The target is a right-handed parallel beta-helix repeat-containing protein from Caulobacteraceae, possibly one domain of it: MTDAANPILTLEPLGPGPTYTRINIWLPQLYIESARAGSQVIENRRFEGCLFEGPAVIIPVARCEFNGCDLGDQQGDPRSLMLAPLGKNRVVGPIAFKNCQFINCRFLGVGFTGEPAFLDDLTQAISGGAAQ

The starting binder is a nanobody: QVQLQQSGGGLVQAGGSLRLSCAASGRTFSDYDFGWFRQAPGKEREFVGGIFASVIIITYADSVRGRFTISRDDAKATVYLQMNSLKPEDTAVYYCATVRKGRRITKPTDMDIWGQGTQVTVSS

Modelled complex:
């Protein structure tokens, strides 16, 4: 157990939001702060011009919006960012978001998983159109 | 069949703002993806930005990113294009277009239904 009085790395708290503007967000920290506040799902947040840093995987479970985002270019193949589930019902490990808006955000070292339709649309958005 | 009715447009000074609207009639708005396109005189129709319907994903051409914003109002079955910091090179006829989900939205030749077009003129 890491003692709070003996930190290896100390981070300024991100806080409860609900709006975050032009800050860097380390995704594991956002998850931990949300979990400590009683929620395993990050809900009802608006992120404007933020840089999200991994290593992490995001799953948007409901009512999320990605507007004007830059998801990064993994050597020109956007599918490098997409993680398809092997099962149909649940994926364990990703950080879940619900009713969150990502406006003009950038993502570094972050993967995405979810329903096939979401991954297809996200792939098309990164590559500038429909890829089917 | 669905129809797209555009409104907005007109003459505006460089640096100004304008909002275009694209209202869809006669069908379920959520089954379709929407794109905005523009065509300057003597040029091919080019993609401006678009909105995917499944999880809301909104994307923009590099030339307008940061200046233009796309949004939707599900209750009015309407898609909007908010244009800020307008430049003379933004002068064009602007079109909204729609296609069933799962199709490419960045190519004019892949779109099923087009609005009538709205002239936008940006004076220098």
């Amino acid at each position: 157990m890491t003692d709070a009085a003996n930190p290896i790395l100390t981070l300024e708290p991100l806080g409860p939001g609900p709006t975050y503007t032009r800050i860097n967000i380390w995704l594991p920290q956002l998850y931990i702060e949300s979990a400590r506040a009683g929620s395993q799902v990050i809900e009802n947040r608006r992120f404007e011009g933020c840089l999200f840093e991994g290593p992490a995987v995001i799953i948007p479970v409901a009512r999320c919006e990605f507007n004007g985002c830059d998801l990064g270019d993994q050597q020109g193949d956007p599918r490098s960012l997409m993680l398809a589930p092997l099962g149909k019902n649940r994926v364990v490990g990703p950080i879940a978001f619900k009713n969150c808006q990502f406006i003009n955000c950038r993502f570094l070292g972050v993967g995405f998983t979810g329903e096939p339709a979401f991954l297809d649309d996200l792939t098309q958005a990164i590559s500038g159109g429909a890829a089917q | 069949q669905v129809q797209l009715q555009q409104s907005g447009g007109g003459l505006v000074q460089a640096g100004g703002s304008l909002r275009l609207s694209c209202a869809a009639s006669g069908r379920t708005f959520s089954d379709y993806d929407f794109g905005w396109f523009r065509q300057a005189p003597g040029k091919e129709r080019e993609f401006v930005g678009g909105i995917f319907a499944s999880v809301i994903i909104i994307t923009y051409a590099d030339s307008v990113r940061g200046r233009f914003t796309i949004s939707r109002d599900d209750a009015k079955a309407t898609v909007y294009l908010q244009m800020n910091s307008l430049k003379p090179e933004d002068t064009a006829v602007y079109y909204c277009a729609t296609v069933r989900k799962g199709r490419r939205i960045t190519k004019p030749t892949d779109m099923d239904i087009w609005g009538q077009g709205t002239q936008v003129t940006v004076s220098s």

Numbering runs sequentially along each chain and follows no antibody scheme. All structures and outcomes here are computed rather than measured.

The site combines a target strand around E65, F66 and N67 with a helix carrying F118, D121, L122, Q124 and A125. In the binder's CDR2, I56 and I58 make backbone hydrogen bonds with target F66 and G68, while F52, S54 and I57 face the helix. CDR3 reaches target G128, just beyond it.

## Mutant 1: I57N

Binder I57 lies against target F118, D121 and L122. With asparagine there, the nanobody is predicted to bind far worse, and no reliable complex emerges. A polar amide probably suits the greasy surface of F118 and L122 poorly. The starting sequence remains the working design.

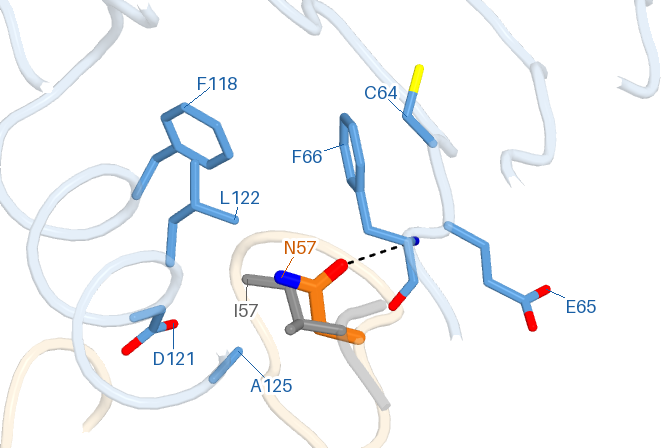
I57N near target F118, D121 and L122, with the old side chain gray, the new one orange and target residues blue. Dashes in these pictures mark polar contacts in a single prediction; the text goes by what most predictions agree on, which may be fewer bonds.

## Mutant 2: R104W

Binder R104, in CDR3, only grazes target Q124. Tryptophan is expected to hurt and is dropped. Its placement is too uncertain for contacts to explain why, though this peripheral position may prefer a flexible, charged side chain.

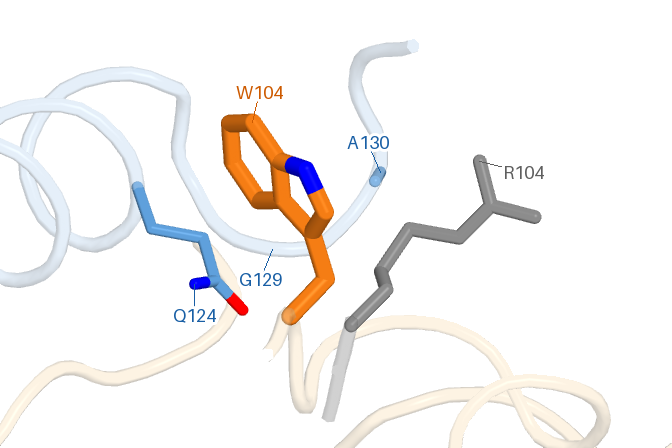
R104W beside target Q124, G129 and A130.

## Mutant 3: S54Y and I56Y

Binder S54 hydrogen-bonds to target D121, while I56 rests on target E65 and pairs with the F66 backbone. Putting tyrosine at both leaves predicted binding about the same, and neither is kept.

Y54 trades D121 for a hydrogen bond to target E115 and packing against E115 and A117, which may compensate. Y56 preserves the old contacts, as is plausible where the hydrogen bonding uses the backbone.

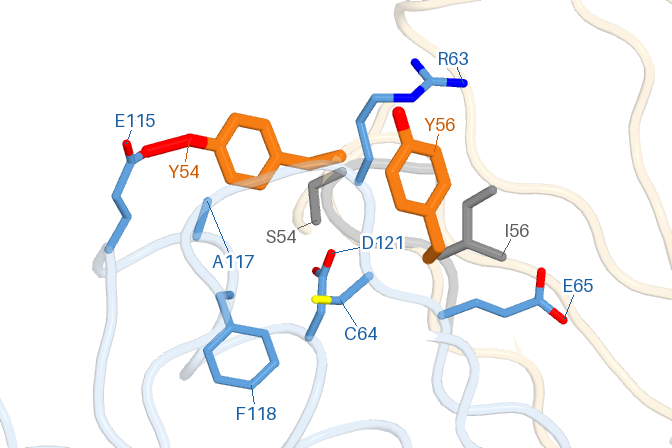
S54Y and I56Y with target E65, E115, A117 and D121.

## Mutant 4: F52M and T106L

Binder F52 covers D121, Q124 and A125 on the target helix, and T106, in CDR3, touches target G128. This mutant is a poorer predicted binder and is set aside. It has no dependable binding geometry. Flexible methionine may cover the helix less well than the ring, but the mutations' effects cannot be separated here.

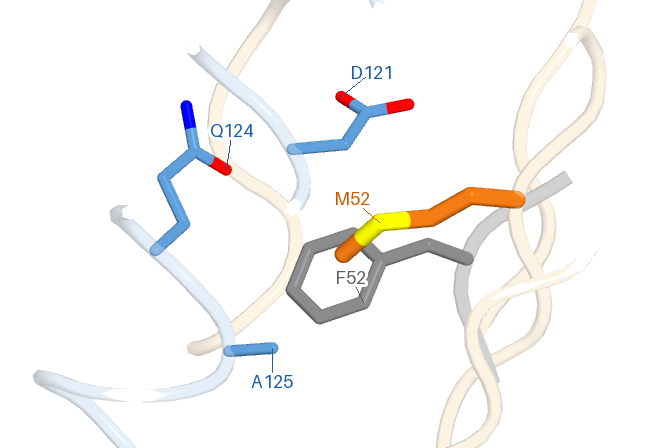
F52M against target D121, Q124 and A125.

## Mutant 5: F52N

Now binder F52 changes alone, replacing the ring on the target helix with a small amide. The predicted effect is negative, so phenylalanine stays. The new contacts are unresolved, but loss of hydrophobic cover is a likely cause.

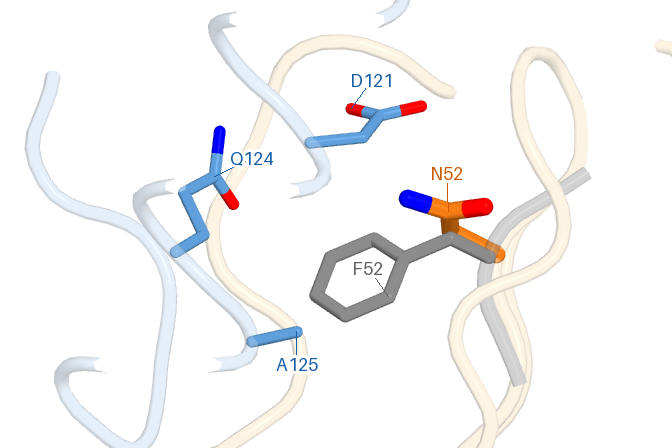
F52N laid onto the earlier design's pose, beside target D121, Q124 and A125.

## Mutant 6: I57Y and T106V

Tyrosine replaces binder I57 against target F118, D121 and L122, and valine replaces T106 beside target G128. The pair is predicted to bind worse and is discarded. The complex is poorly defined. I suspect tyrosine is too bulky, since valine is close to threonine in shape, but neither mutation is tested alone.

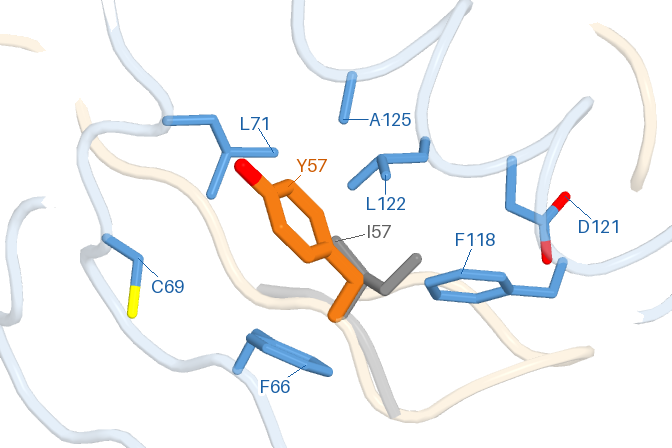
I57Y among target F66, F118, D121 and L122.

## Mutant 7: T106N

Binder T106, resting on target G128, becomes asparagine. Predicted binding is essentially unchanged, and threonine stays. N106 hydrogen-bonds to the G128 backbone, while binder R65 loses its bond to the backbone of target G68. The gain and loss may offset each other.

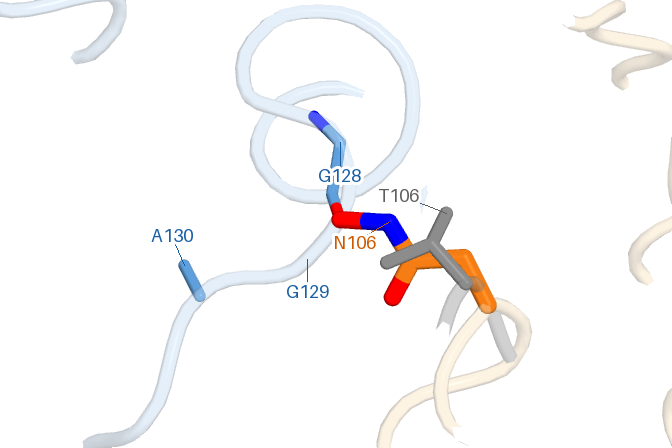
T106N beside target G128, G129 and A130.

## Mutant 8: F52I and T59D

Binder F52 lies across the target helix, and T59, also in CDR2, just brushes target A125. The mutations are expected to hurt badly, and both are dropped. No trustworthy arrangement is found. Isoleucine's branching near the backbone may fit poorly, or aspartate may bring an unpaired charge against the helix.

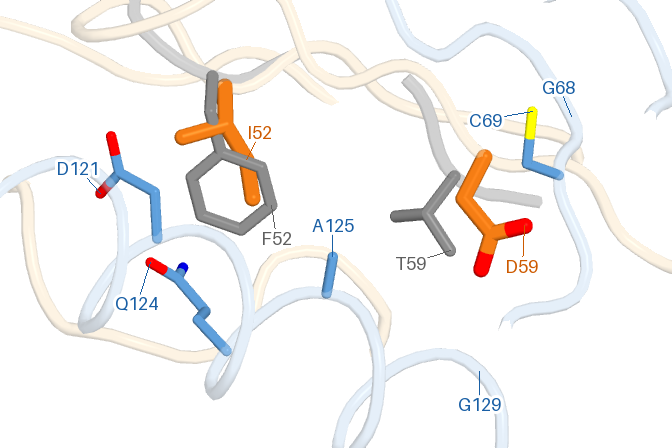
F52I and T59D with target G68, D121, Q124 and A125.

## Mutant 9: R104K

Binder R104, in glancing contact with target Q124, becomes lysine. The predicted effect is neutral, and arginine is retained. K104 sits more closely against Q124 without evident benefit. Taken with the tryptophan result, this suggests that a flexible, positive side chain is adequate here.

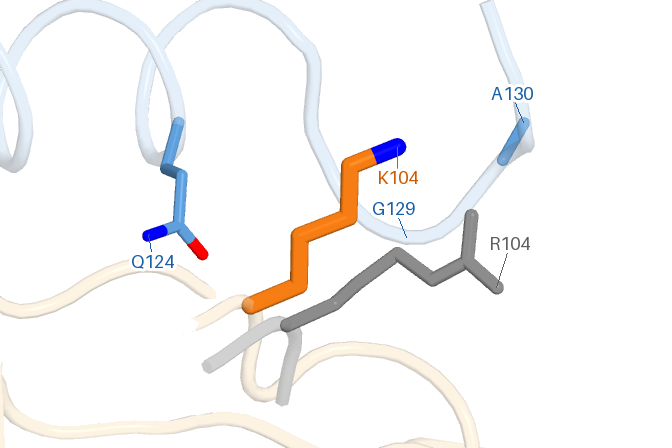
R104K near target Q124, G129 and A130.

## Mutant 10: A53S

Binder A53, in CDR2, has no consistent contact with the target. The serine mutant is predicted to bind better and becomes the working design.

S53 only skims target D121, and the bond from binder R65 to target G68 is lost, so the contacts do not explain the gain. The hydroxyl might influence the loop's shape.

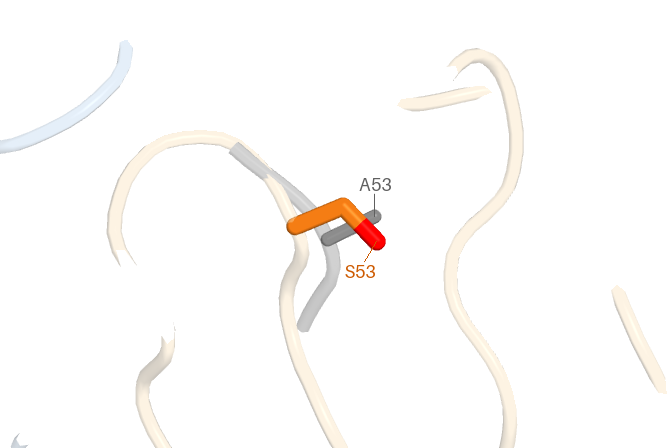
A53S, with no target residue close enough to be drawn.

## Mutant 11: I58L and G102D

Binder I58 lies over target E65 and N67 and makes backbone hydrogen bonds with F66 and G68. Binder G102, in CDR3, has no regular partner on the target. The result is a much poorer predicted binder, and neither mutation is kept.

The nanobody cannot be placed with confidence. Leucine could disturb the strand pairing, or aspartate could disrupt a loop conformation that needs glycine.

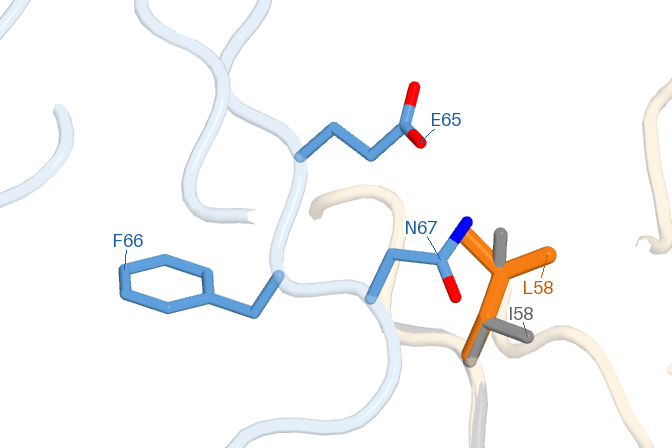
I58L beside target E65, F66 and N67.

## Mutant 12: S30D and I58Q

Binder S30, in CDR1, makes no lasting target contact, while I58 again starts over target E65 and N67. The predicted effect is positive, and both mutations join the working design.

Q58 keeps the packing and backbone pairing and adds a hydrogen bond to E65. The backbones of binder R103 and I105 also gain hydrogen bonds to target Q124. Glutamine plausibly suits this polar face of the strand, although D30, still without a steady contact, could contribute indirectly.

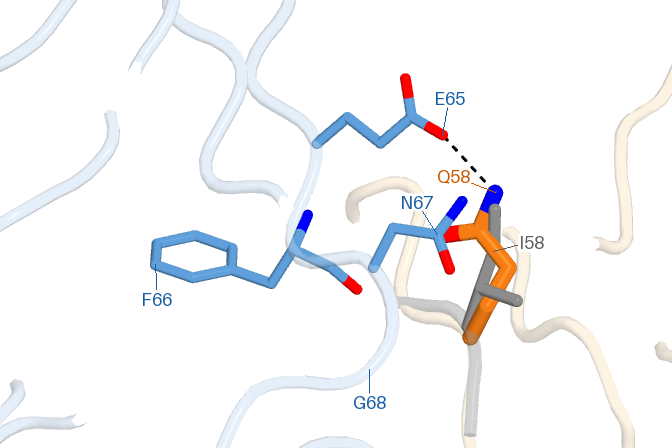
I58Q with target E65, F66, N67 and G68.

## Mutant 13: F52L and Q58I

Leucine replaces binder F52 on the target helix, and Q58, hydrogen-bonded to target E65, reverts to isoleucine. The mutant is predicted to bind about as well, so the working design stands.

L52 touches the same helix residues as the ring did. I58 keeps the backbone pairing but loses E65. Elsewhere, binder V55 gains contact with target P60, and binder T59 loses its packing and hydrogen bond with target A125. Leucine seems an acceptable hydrophobic substitute in this combination, and Q58 appears not to be essential.

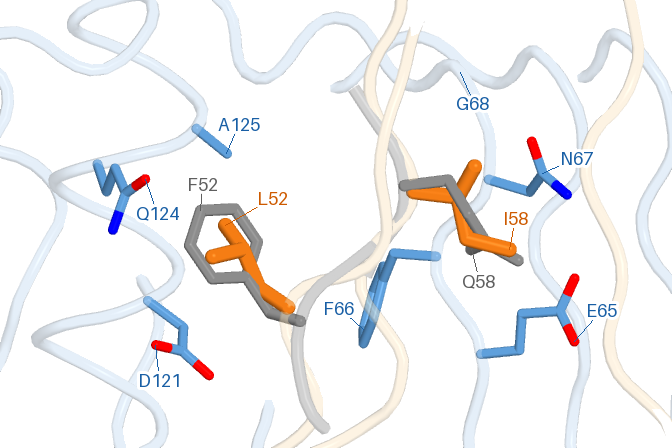
Q58I and F52L with target E65, N67, D121, Q124 and A125.

## Mutant 14: S54N and T106L

Binder S54 touches target A117 and hydrogen-bonds to D121, while T106 meets target G128. Together the mutations are expected to help greatly, and both are carried forward.

N54 keeps serine's partners, and L106 reaches target Q124 as well as G128. Leucine may pack more broadly, and the amide may meet D121 with better geometry, but neither can claim the credit alone. Since T106L also appeared in mutant 4, that loss may owe more to F52M, though the backgrounds differ.

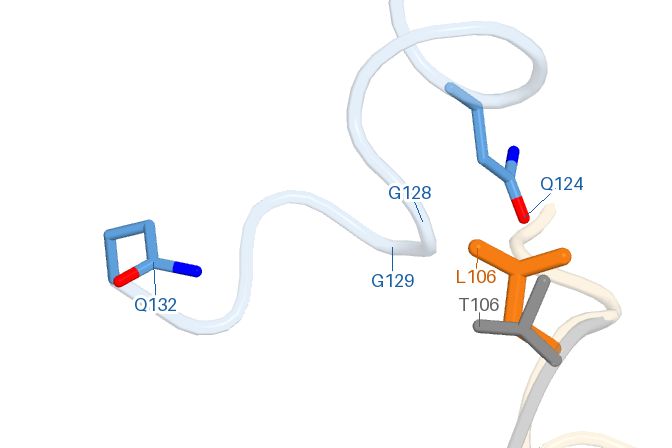
T106L near target Q124, G128, G129 and Q132.

## Mutant 15: D33E and N54Q

Binder D33, in CDR1, sits near the similarly charged target D121, while N54 bonds to D121 and touches target A117. With each side chain a methylene longer, the mutant is predicted to bind worse and is not adopted.

E33 remains near D121, and Q54 keeps A117 but loses the hydrogen bond. That loss may matter because, unlike Y54 earlier, Q54 finds no replacement partner. D33E may also contribute.

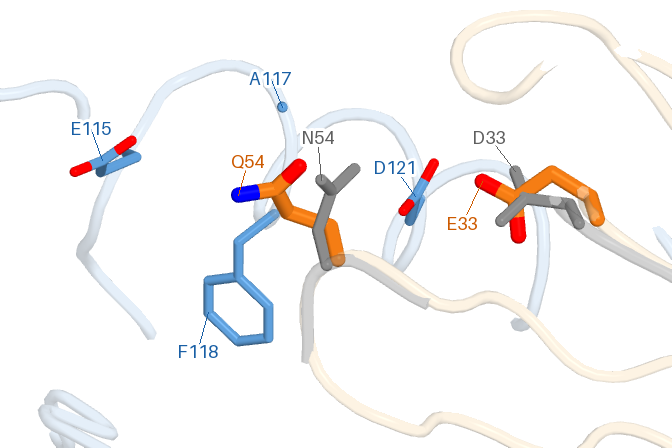
N54Q and D33E near target A117, F118 and D121.

## What the target wants

The best design is mutant 14, which carries S30D, A53S, S54N, I58Q and T106L. Its interface is confidently modelled, and it is predicted to bind far better than the start: QVQLQQSGGGLVQAGGSLRLSCAASGRTFDDYDFGWFRQAPGKEREFVGGIFSNVIIQTYADSVRGRFTISRDDAKATVYLQMNSLKPEDTAVYYCATVRKGRRILKPTDMDIWGQGTQVTVSS

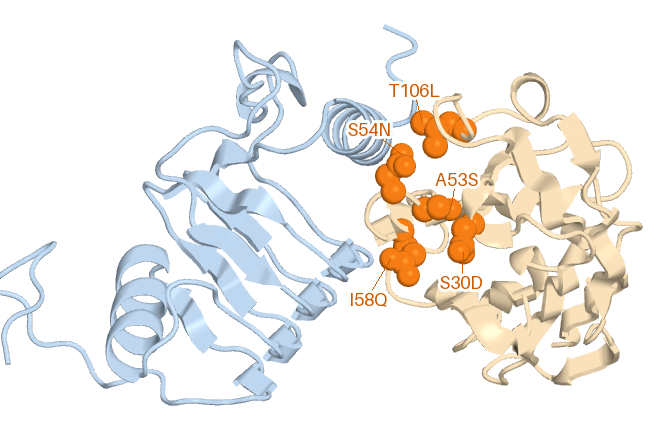
The whole final complex, target pale blue and binder pale orange, with side chains that differ from the start as orange spheres.

The predictions favor a CDR2 that engages both strand and helix. Binder positions 56 and 58 pair with the backbone of target C64, F66 and G68, with glutamine at 58 also bonding to target E65 and framework Y60 to target N67. Binder V55 and I57 supply compact hydrophobic side chains around target F118. Position 52 suits phenylalanine, or possibly leucine, and position 54 a short polar residue that bonds to target D121. Serine is favored at 53, for unclear reasons. In CDR3, leucine at 106, against target Q124 and G128, is favored together with binder N54.

The predictions argue against asparagine at binder positions 52 and 57 and tryptophan at 104. They also disfavor I57Y with T106V, F52M with T106L, F52I with T59D, I58L with G102D, and D33E with N54Q, although each of these warnings applies to the pair.